# Antibody mutations at the surface of a cold shock protein

The surface this antibody covers combines a short helix, parts of neighbouring strands and the loops near both ends of the chain, mixing aliphatic side chains with charged ones. It belongs to a bacterial cold shock protein of the CspA family.

Target sequence: MVKGSVKNWNADRGYGFIISDEGDDIFVNANDLHISLQKRGLREGDRVKFDIKTDMKGDRAVNVRLDV

Starting antibody Fv: VH: QVQLQQSGPELVRPGVSVKISCKGSGYTFTNYQMHWVKQSHAKSLEWIGVFFPANGQPNYNQKFKGRATMTVDKSSSTAYMELARLTSEDSAIYYCARAPDQPLSPRIFDYWGQGTSVTVSS VL: DIVLTQSPASLAVSLGQRATISCRASESLLFDTTNDLNWFQQKPGQPPKLLISAASNLESGVPARFIGSGSGTDFSLNIHPVEEDDTAMYFCQQIRDTPLTFGGGTKLEIK

Computed backbone of the complex, before any changes:
Amino acid sequence: MVKGSVKNWNADRGYGFIISDEGDDIFVNANDLHISLQKRGLREGDRVKFDIKTDMKGDRAVNVRLDV
Amino acid sequence: QVQLQQSGPELVRPGVSVKISCKGSGYTFTNYQMHWVKQSHAKSLEWIGVFFPANGQPNYNQKFKGRATMTVDKSSSTAYMELARLTSEDSAIYYCARAPDQPLSPRIFDYWGQGTSVTVSS
Amino acid sequence: DIVLTQSPASLAVSLGQRATISCRASESLLFDTTNDLNWFQQKPGQPPKLLISAASNLESGVPARFIGSGSGTDFSLNIHPVEEDDTAMYFCQQIRDTPLTFGGGTKLEIK
Repeated sequence: MVKGSVKNWNADRGYGFIISDEGDDIFVNANDLHISLQKRGLREGDRVKFDIKTDMKGDRAVNVRLDV
Repeated sequence: QVQLQQSGPELVRPGVSVKISCKGSGYTFTNYQMHWVKQSHAKSLEWIGVFFPANGQPNYNQKFKGRATMTVDKSSSTAYMELARLTSEDSAIYYCARAPDQPLSPRIFDYWGQGTSVTVSS
Repeated sequence: DIVLTQSPASLAVSLGQRATISCRASESLLFDTTNDLNWFQQKPGQPPKLLISAASNLESGVPARFIGSGSGTDFSLNIHPVEEDDTAMYFCQQIRDTPLTFGGGTKLEIK
């Protein structure tokens, strides 16, 4: 489980980027938000917690939730 | 006071579709997610998917994607789940269950419908 | 998919004794400080009823003799003392990841 802040979010296209607290820039897709967050989506500056999943395209944030 | 009232039992032949309804009352319908769950004969529970009434978005378990269709009618506070191309493996009790549409709530499925029995005769 | 394995599949417990039901997850359900595991009770002919959320949080109206514990991959539901009304199926559920999944269930009978 990793924490970070939303760098940007494109609501129309359903993707964005998170800066992890360790400084990594991590891709996030709307489909990878936890079900508790899928209606709300993300907003620039949101504090988030998530898992990192690695595939052929690189690292992505999954199961993304708000960190309050 | 919260109630989820489901439609009655269905006895159908293989290959047809069924559409099950779930009417919510005693709460603000659009503040809650609506989930559908299959319980095969006296046993395992399988999550079919969730529908978000506020924005009209579904999220399906891949196992049911393409056969299950979830919709709502907000004016009647009623959710629907239609399952197509039924086989004997689809004979089960189907439940609706709600969850808060709150990002931080860990409490889900606090209320369930009474269940709808579907029997597919072969 | 996260697999939940419950044990035992059934048990019979004398009135007043302790019943222990185990749920083991194929992946950790701990997310930050919260375990994404729920427990449900299902009596014959009824829908499931939420007993415990977040592994250990007792739902309103549920007797304190129901105790959920565990973290990560290993969880238990303890019922002590067992009463006649406790005859039911018990299911664990994970909400860590989609698809949401349930354990296979444990049947509790009172002798």

The helix runs from I35 to R40. The strands contribute K3, K49, F50 and D51, and the loops M1, H34, N63 and R65 to V68. Antibody residues are marked HC (heavy chain) or LC (light chain), and unmarked residues are the target's. Numbering is sequential along each chain.

All structures here are computed, and each effect comes from comparing predicted interfaces, not from measurement. Every design is made from, and judged against, the best so far, called the working design.

## LC F31Q

LC F31Q, in CDR-L1, reduces predicted binding. An aromatic ring gives way to a flexible polar amide, but neither the starting antibody nor the variant is placed reliably on the target, so no contact can be blamed. The start remains the working design.

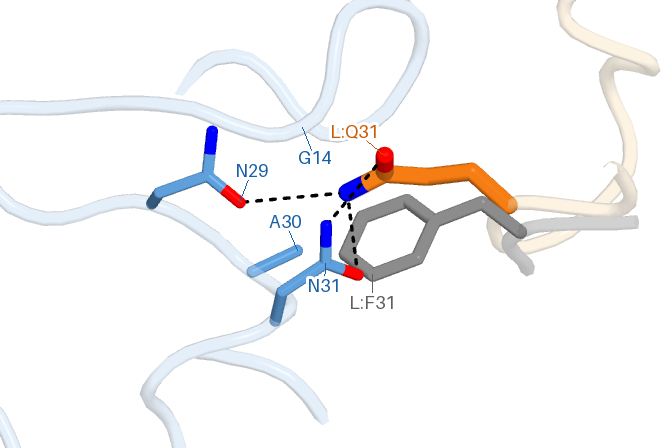
LC F31Q is shown with the old binder laid onto the new pose, the old side chain in gray, the new in orange, and target G14, N29, A30 and N31 in blue. These views use one predicted model apiece and draw its polar contacts as dashes; a bond that most other predictions lack is treated as absent in the text.

## LC T98F

Predicted binding is reduced by LC T98F, which puts a large ring in place of a small hydroxyl-bearing side chain in CDR-L3. The antibody's position is still uncertain, leaving the cause open. Threonine stays.

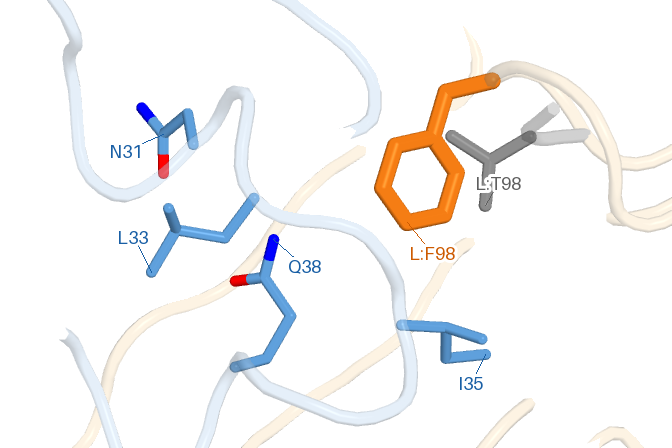
LC T98F is shown with target N31, L33, I35 and Q38.

## LC F31Y, D32Y and D97L

With LC F31Y, LC D32Y and LC D97L together, predicted binding is reduced. The set removes negative charge from CDR-L1 and CDR-L3 and adds bulk. There is no dependable complex to interpret, and the effect cannot be divided among the mutations. None is kept.

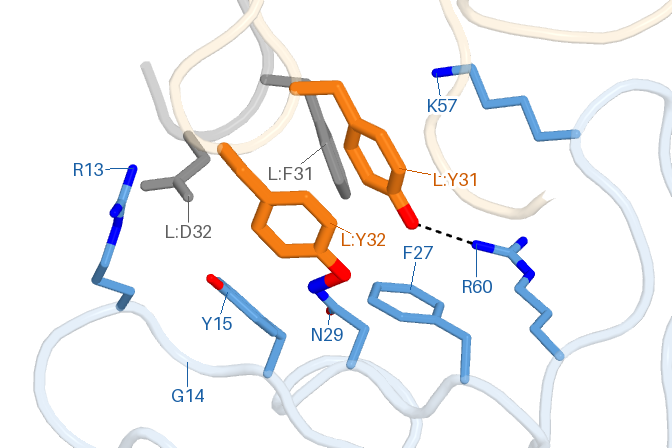
LC F31Y and LC D32Y are shown near target Y15, F27, K57 and R60, with the old binder laid onto the new pose.

## LC D36S

LC D36S, which trades a CDR-L1 carboxylate for a small neutral side chain, reduces predicted binding. The arrangement of the complex is too doubtful, before and after, to show why. Aspartate is retained.

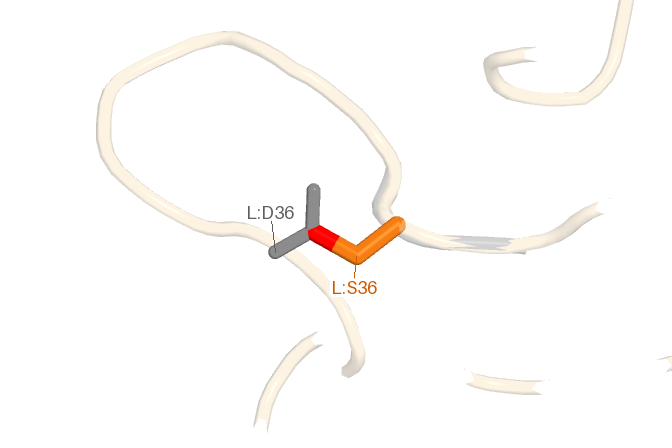
LC D36S is shown with the old binder laid onto the new pose and no target residue near enough to draw.

## HC G56S, HC S105P and LC D97Q

Combining HC G56S, HC S105P and LC D97Q improves predicted binding. The antibody now takes a well-defined position, in which LC Q97 hydrogen-bonds to target N63. Neither HC S56 nor HC P105 touches the target consistently, although both restrict the backbone more than the residues they replace and might help shape their loops. No single mutation can take the credit, and all three enter the working design.

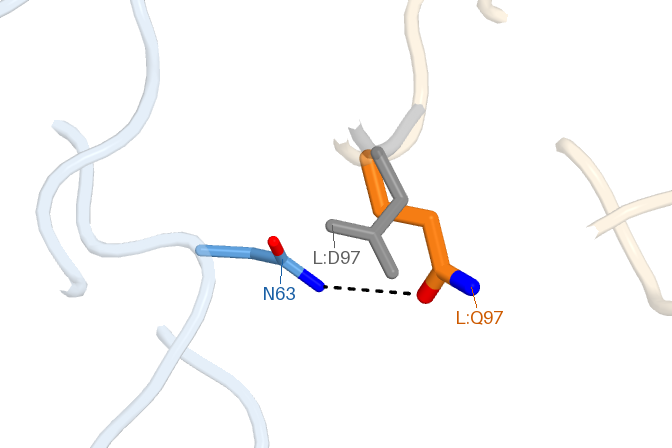
LC D97Q is shown with target N63.

## HC P106I

HC P106I, in CDR-H3, reduces predicted binding. Both proline and isoleucine rest against target S36, but in the variant HC F52 loses contact with K39. The proline ring may hold a loop shape that isoleucine cannot, and it stays.

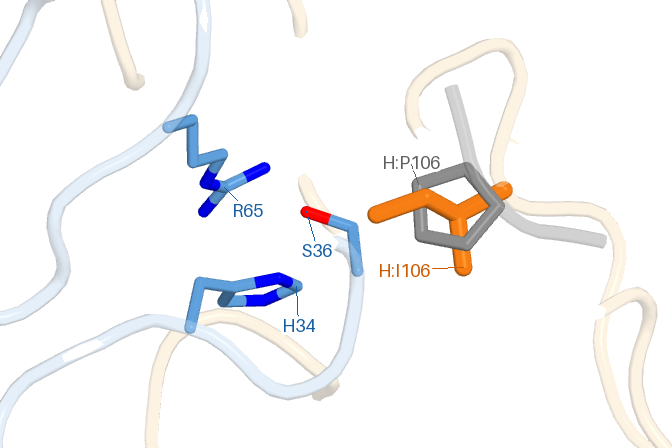
HC P106I is shown with target H34, S36 and R65.

## HC N59H, HC P106N and LC F31Y

Predicted binding is greatly reduced when HC N59H, HC P106N and LC F31Y are made together. Beforehand, HC N59 grazes Q38, HC P106 meets S36, and LC F31 nestles among M1, K49, F50 and R65. Afterwards the antibody has no reliable placement. Added polarity at either packing site could be responsible, as could the histidine, and the whole set is dropped.

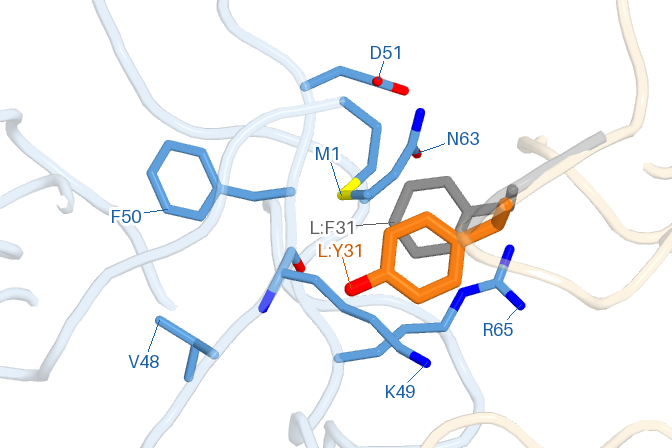
LC F31Y is shown near target M1, K49, F50 and R65, with the variant laid onto the earlier design's pose.

## HC R107L

HC R107L greatly improves predicted binding. The CDR-H3 arginine has no lasting contact with the target, whereas leucine packs against I35. HC P103 also gains contact with R40, while HC F52 loses its contact with K39.

Leucine is a natural partner for the nonpolar I35, and removing a positive charge near a helix bearing K39 and R40 may help too. The mutation is carried forward.

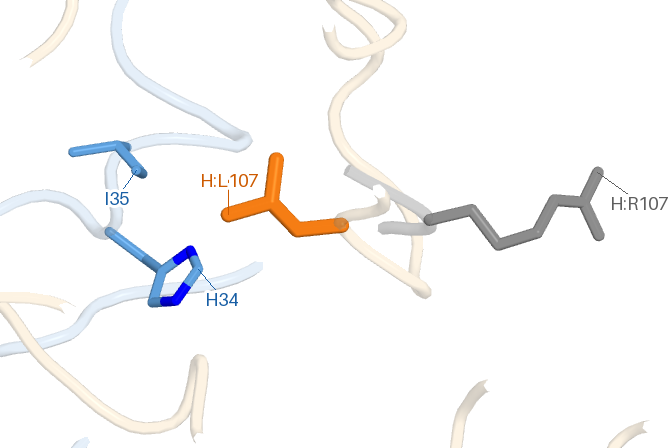
HC R107L is shown with target H34 and I35.

## HC Q102D

Predicted binding is improved by HC Q102D, also in CDR-H3. Glutamine and aspartate both merely brush S36, so direct contacts do not explain the gain. Longer-range attraction to the basic helix is one possibility. Aspartate joins the working design.

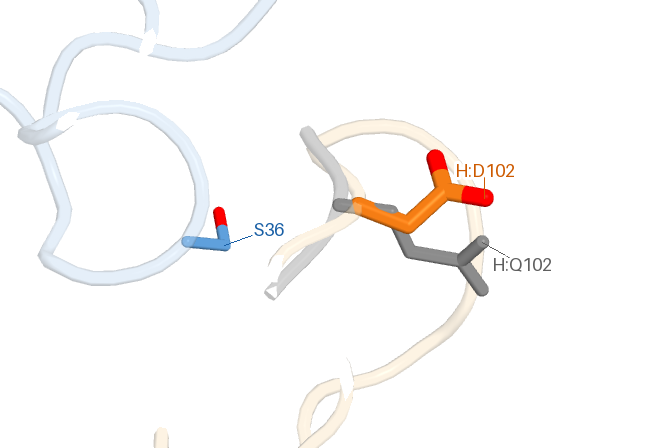
HC Q102D is shown with target S36.

## HC N55Y

With HC N55Y in CDR-H2, predicted binding is reduced. Asparagine scarcely reaches K39, while tyrosine lies against Q38 and K39 and hydrogen-bonds to their backbone. However, the hydrogen bond from HC N59 to Q38 disappears. The ring's new contacts seem not to repay the disturbance around Q38, and asparagine stays.

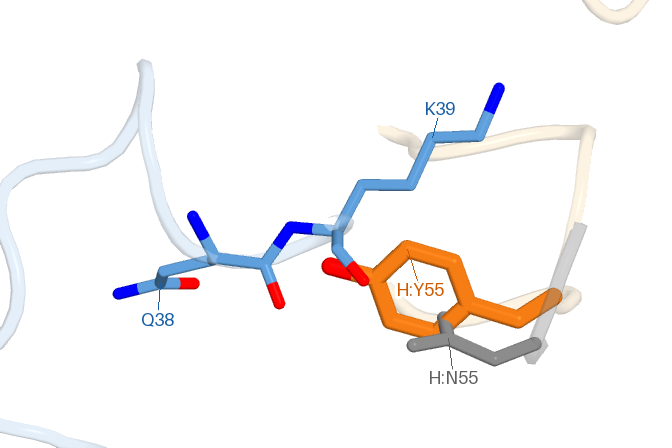
HC N55Y is shown with target Q38 and K39.

## HC P58S

HC P58S, in CDR-H2, improves predicted binding. Proline makes only glancing contact with Q38, whereas the serine backbone hydrogen-bonds to it. HC N59 gains packing against I35, and the bond from LC Q97 to N63, which has lapsed in the working design, returns.

Replacing proline frees a backbone NH and loosens the chain, so the benefit plausibly comes from the main chain more than from the hydroxyl. Serine is adopted.

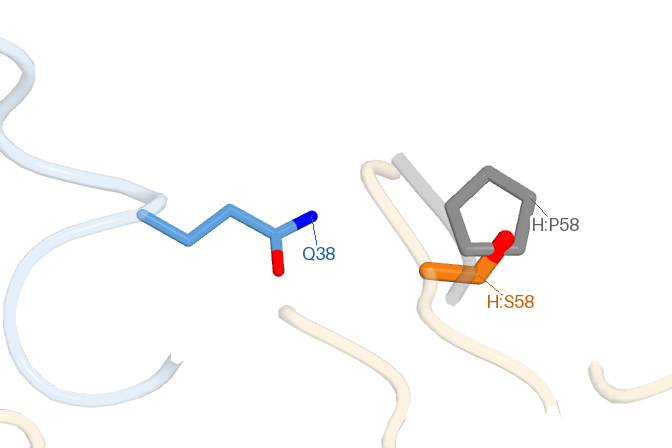
HC P58S is shown with target Q38.

## HC Q33Y

Predicted binding is sharply reduced by HC Q33Y in CDR-H1. Glutamine hydrogen-bonds to the backbone of I35. Tyrosine instead presses against Q38 and K39 and bonds to the K39 backbone.

The neighbours rearrange as well. HC Q57 gains packing and a backbone hydrogen bond with Q38, and HC L107 reaches H34, but Q38 loses its packing with HC F52 and its hydrogen bonds with HC S58 and HC N59. The bulky ring appears to displace a better-fitting network, and glutamine is retained.

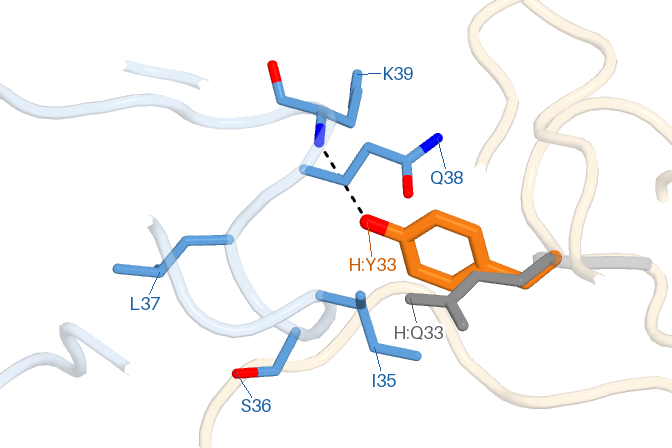
HC Q33Y is shown with target I35, S36, L37, Q38 and K39.

## LC L100I

LC L100I leaves predicted binding essentially unchanged. Either isomer packs against I35 from CDR-L3, suggesting that this contact tolerates a shift in branching. The working design keeps leucine.

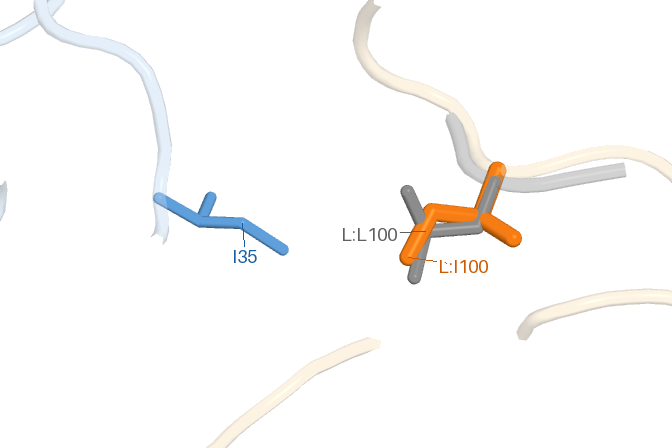
LC L100I is shown with target I35.

## HC V50A

After HC V50A in CDR-H2, predicted binding is about the same. Valine sits against I35, which alanine hardly reaches. HC L107 and LC L100 also lose contact with I35, while HC W47 gains it, perhaps compensating. Valine stays.

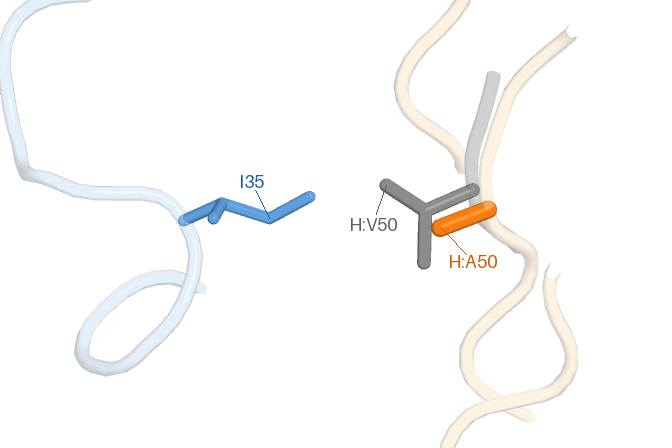
HC V50A is shown with target I35.

## HC P103I

HC P103I reduces predicted binding. The CDR-H3 proline fits against L37, R40 and L66, whereas isoleucine keeps only R40 and L66. Elsewhere, HC N59 parts from I35, and LC R96 loses its backbone hydrogen bond to R65. Proline's compact shape or rigidity probably matters beyond its nonpolar character, and it is retained.

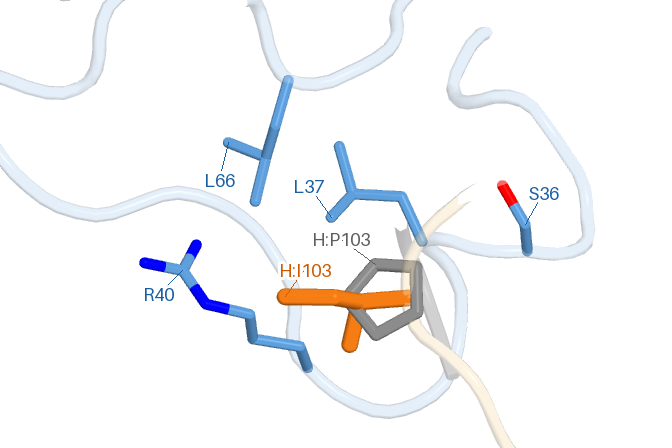
HC P103I is shown with target S36, L37, R40 and L66.

## HC F52Y

Predicted binding is effectively unchanged by HC F52Y in CDR-H2. Phenylalanine lies across I35, Q38 and K39. Tyrosine still packs against Q38 and K39, but exchanges the I35 packing for hydrogen bonds to the I35 backbone and to Q38. The trade appears even, possibly because a hydroxyl must shed water to make such bonds. Phenylalanine stays.

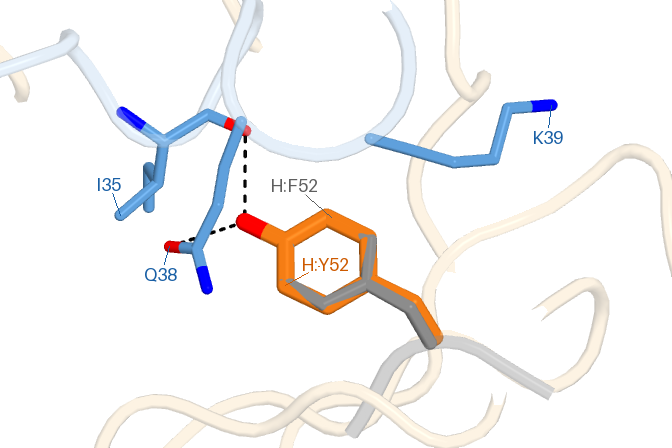
HC F52Y is shown with target I35, Q38 and K39.

## HC V50W

HC V50W greatly reduces predicted binding. Tryptophan keeps valine's contact with I35 and extends to Q38, but HC F52 no longer packs against Q38, HC S58 loses its backbone bond to it, and HC N59 leaves I35. Since alanine is tolerated here, crowding is the likely cause. The mutation is discarded.

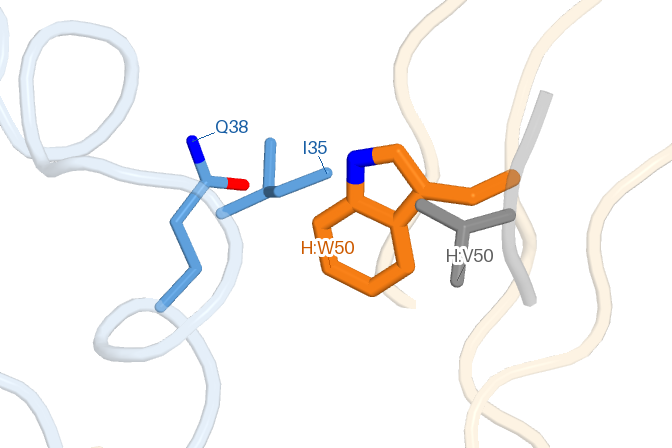
HC V50W is shown with target I35 and Q38.

## The resulting design

The best design of the series carries HC G56S, HC P58S, HC Q102D, HC S105P, HC R107L and LC D97Q. Its predicted binding is greatly improved over the start, and its interface is modelled with confidence.

Final sequences: VH: QVQLQQSGPELVRPGVSVKISCKGSGYTFTNYQMHWVKQSHAKSLEWIGVFFPANSQSNYNQKFKGRATMTVDKSSSTAYMELARLTSEDSAIYYCARAPDDPLPPLIFDYWGQGTSVTVSS VL: DIVLTQSPASLAVSLGQRATISCRASESLLFDTTNDLNWFQQKPGQPPKLLISAASNLESGVPARFIGSGSGTDFSLNIHPVEEDDTAMYFCQQIRQTPLTFGGGTKLEIK

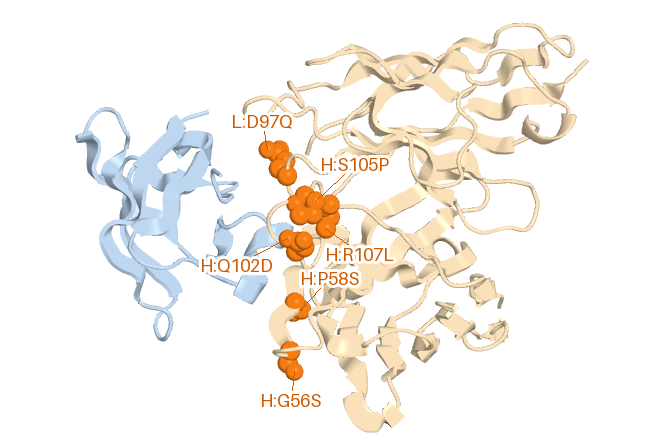
The whole final complex is shown with the target in pale blue, the binder in pale orange and the side chains that differ from the start as orange spheres.

## What this target wants from a binder

The predictions favor a largely nonpolar enclosure for I35, supplied by HC V50, HC F52, HC N59, HC L107, LC T98 and LC L100. Leucine is strongly preferred to arginine at HC 107. Leucine or isoleucine serves at LC 100, phenylalanine or tyrosine at HC 52, and a small side chain at HC 50.

Along the helix, they favor hydrogen bonds from HC Q33 to the I35 backbone, and from HC N59 and the HC S58 backbone to Q38. Acidic residues suit CDR-H3, where HC D101 forms a salt bridge with K39 and aspartate is preferred to glutamine at HC 102. Proline fares better than isoleucine at HC 103 and HC 106, and HC L104 covers L66 and V68.

On the strands and loops, the final model places the LC F31 ring against M1, K49, F50 and R65, and the LC Q97 amide at N63. Salt bridges join LC D32 to K3 and K49, LC D36 to R65, and LC R96 to D51. These contacts may explain in hindsight why LC F31Q and LC D36S reduce predicted binding. The charge match is imperfect, since LC D32 lies near D67 and LC R96 near R65.

The predictions disfavor new large rings beside the helix, at HC 33, HC 50 and HC 55. Each adds contacts of its own while costing a neighbour its hydrogen bond to Q38. They favor side chains that cover I35 and leave that polar network intact.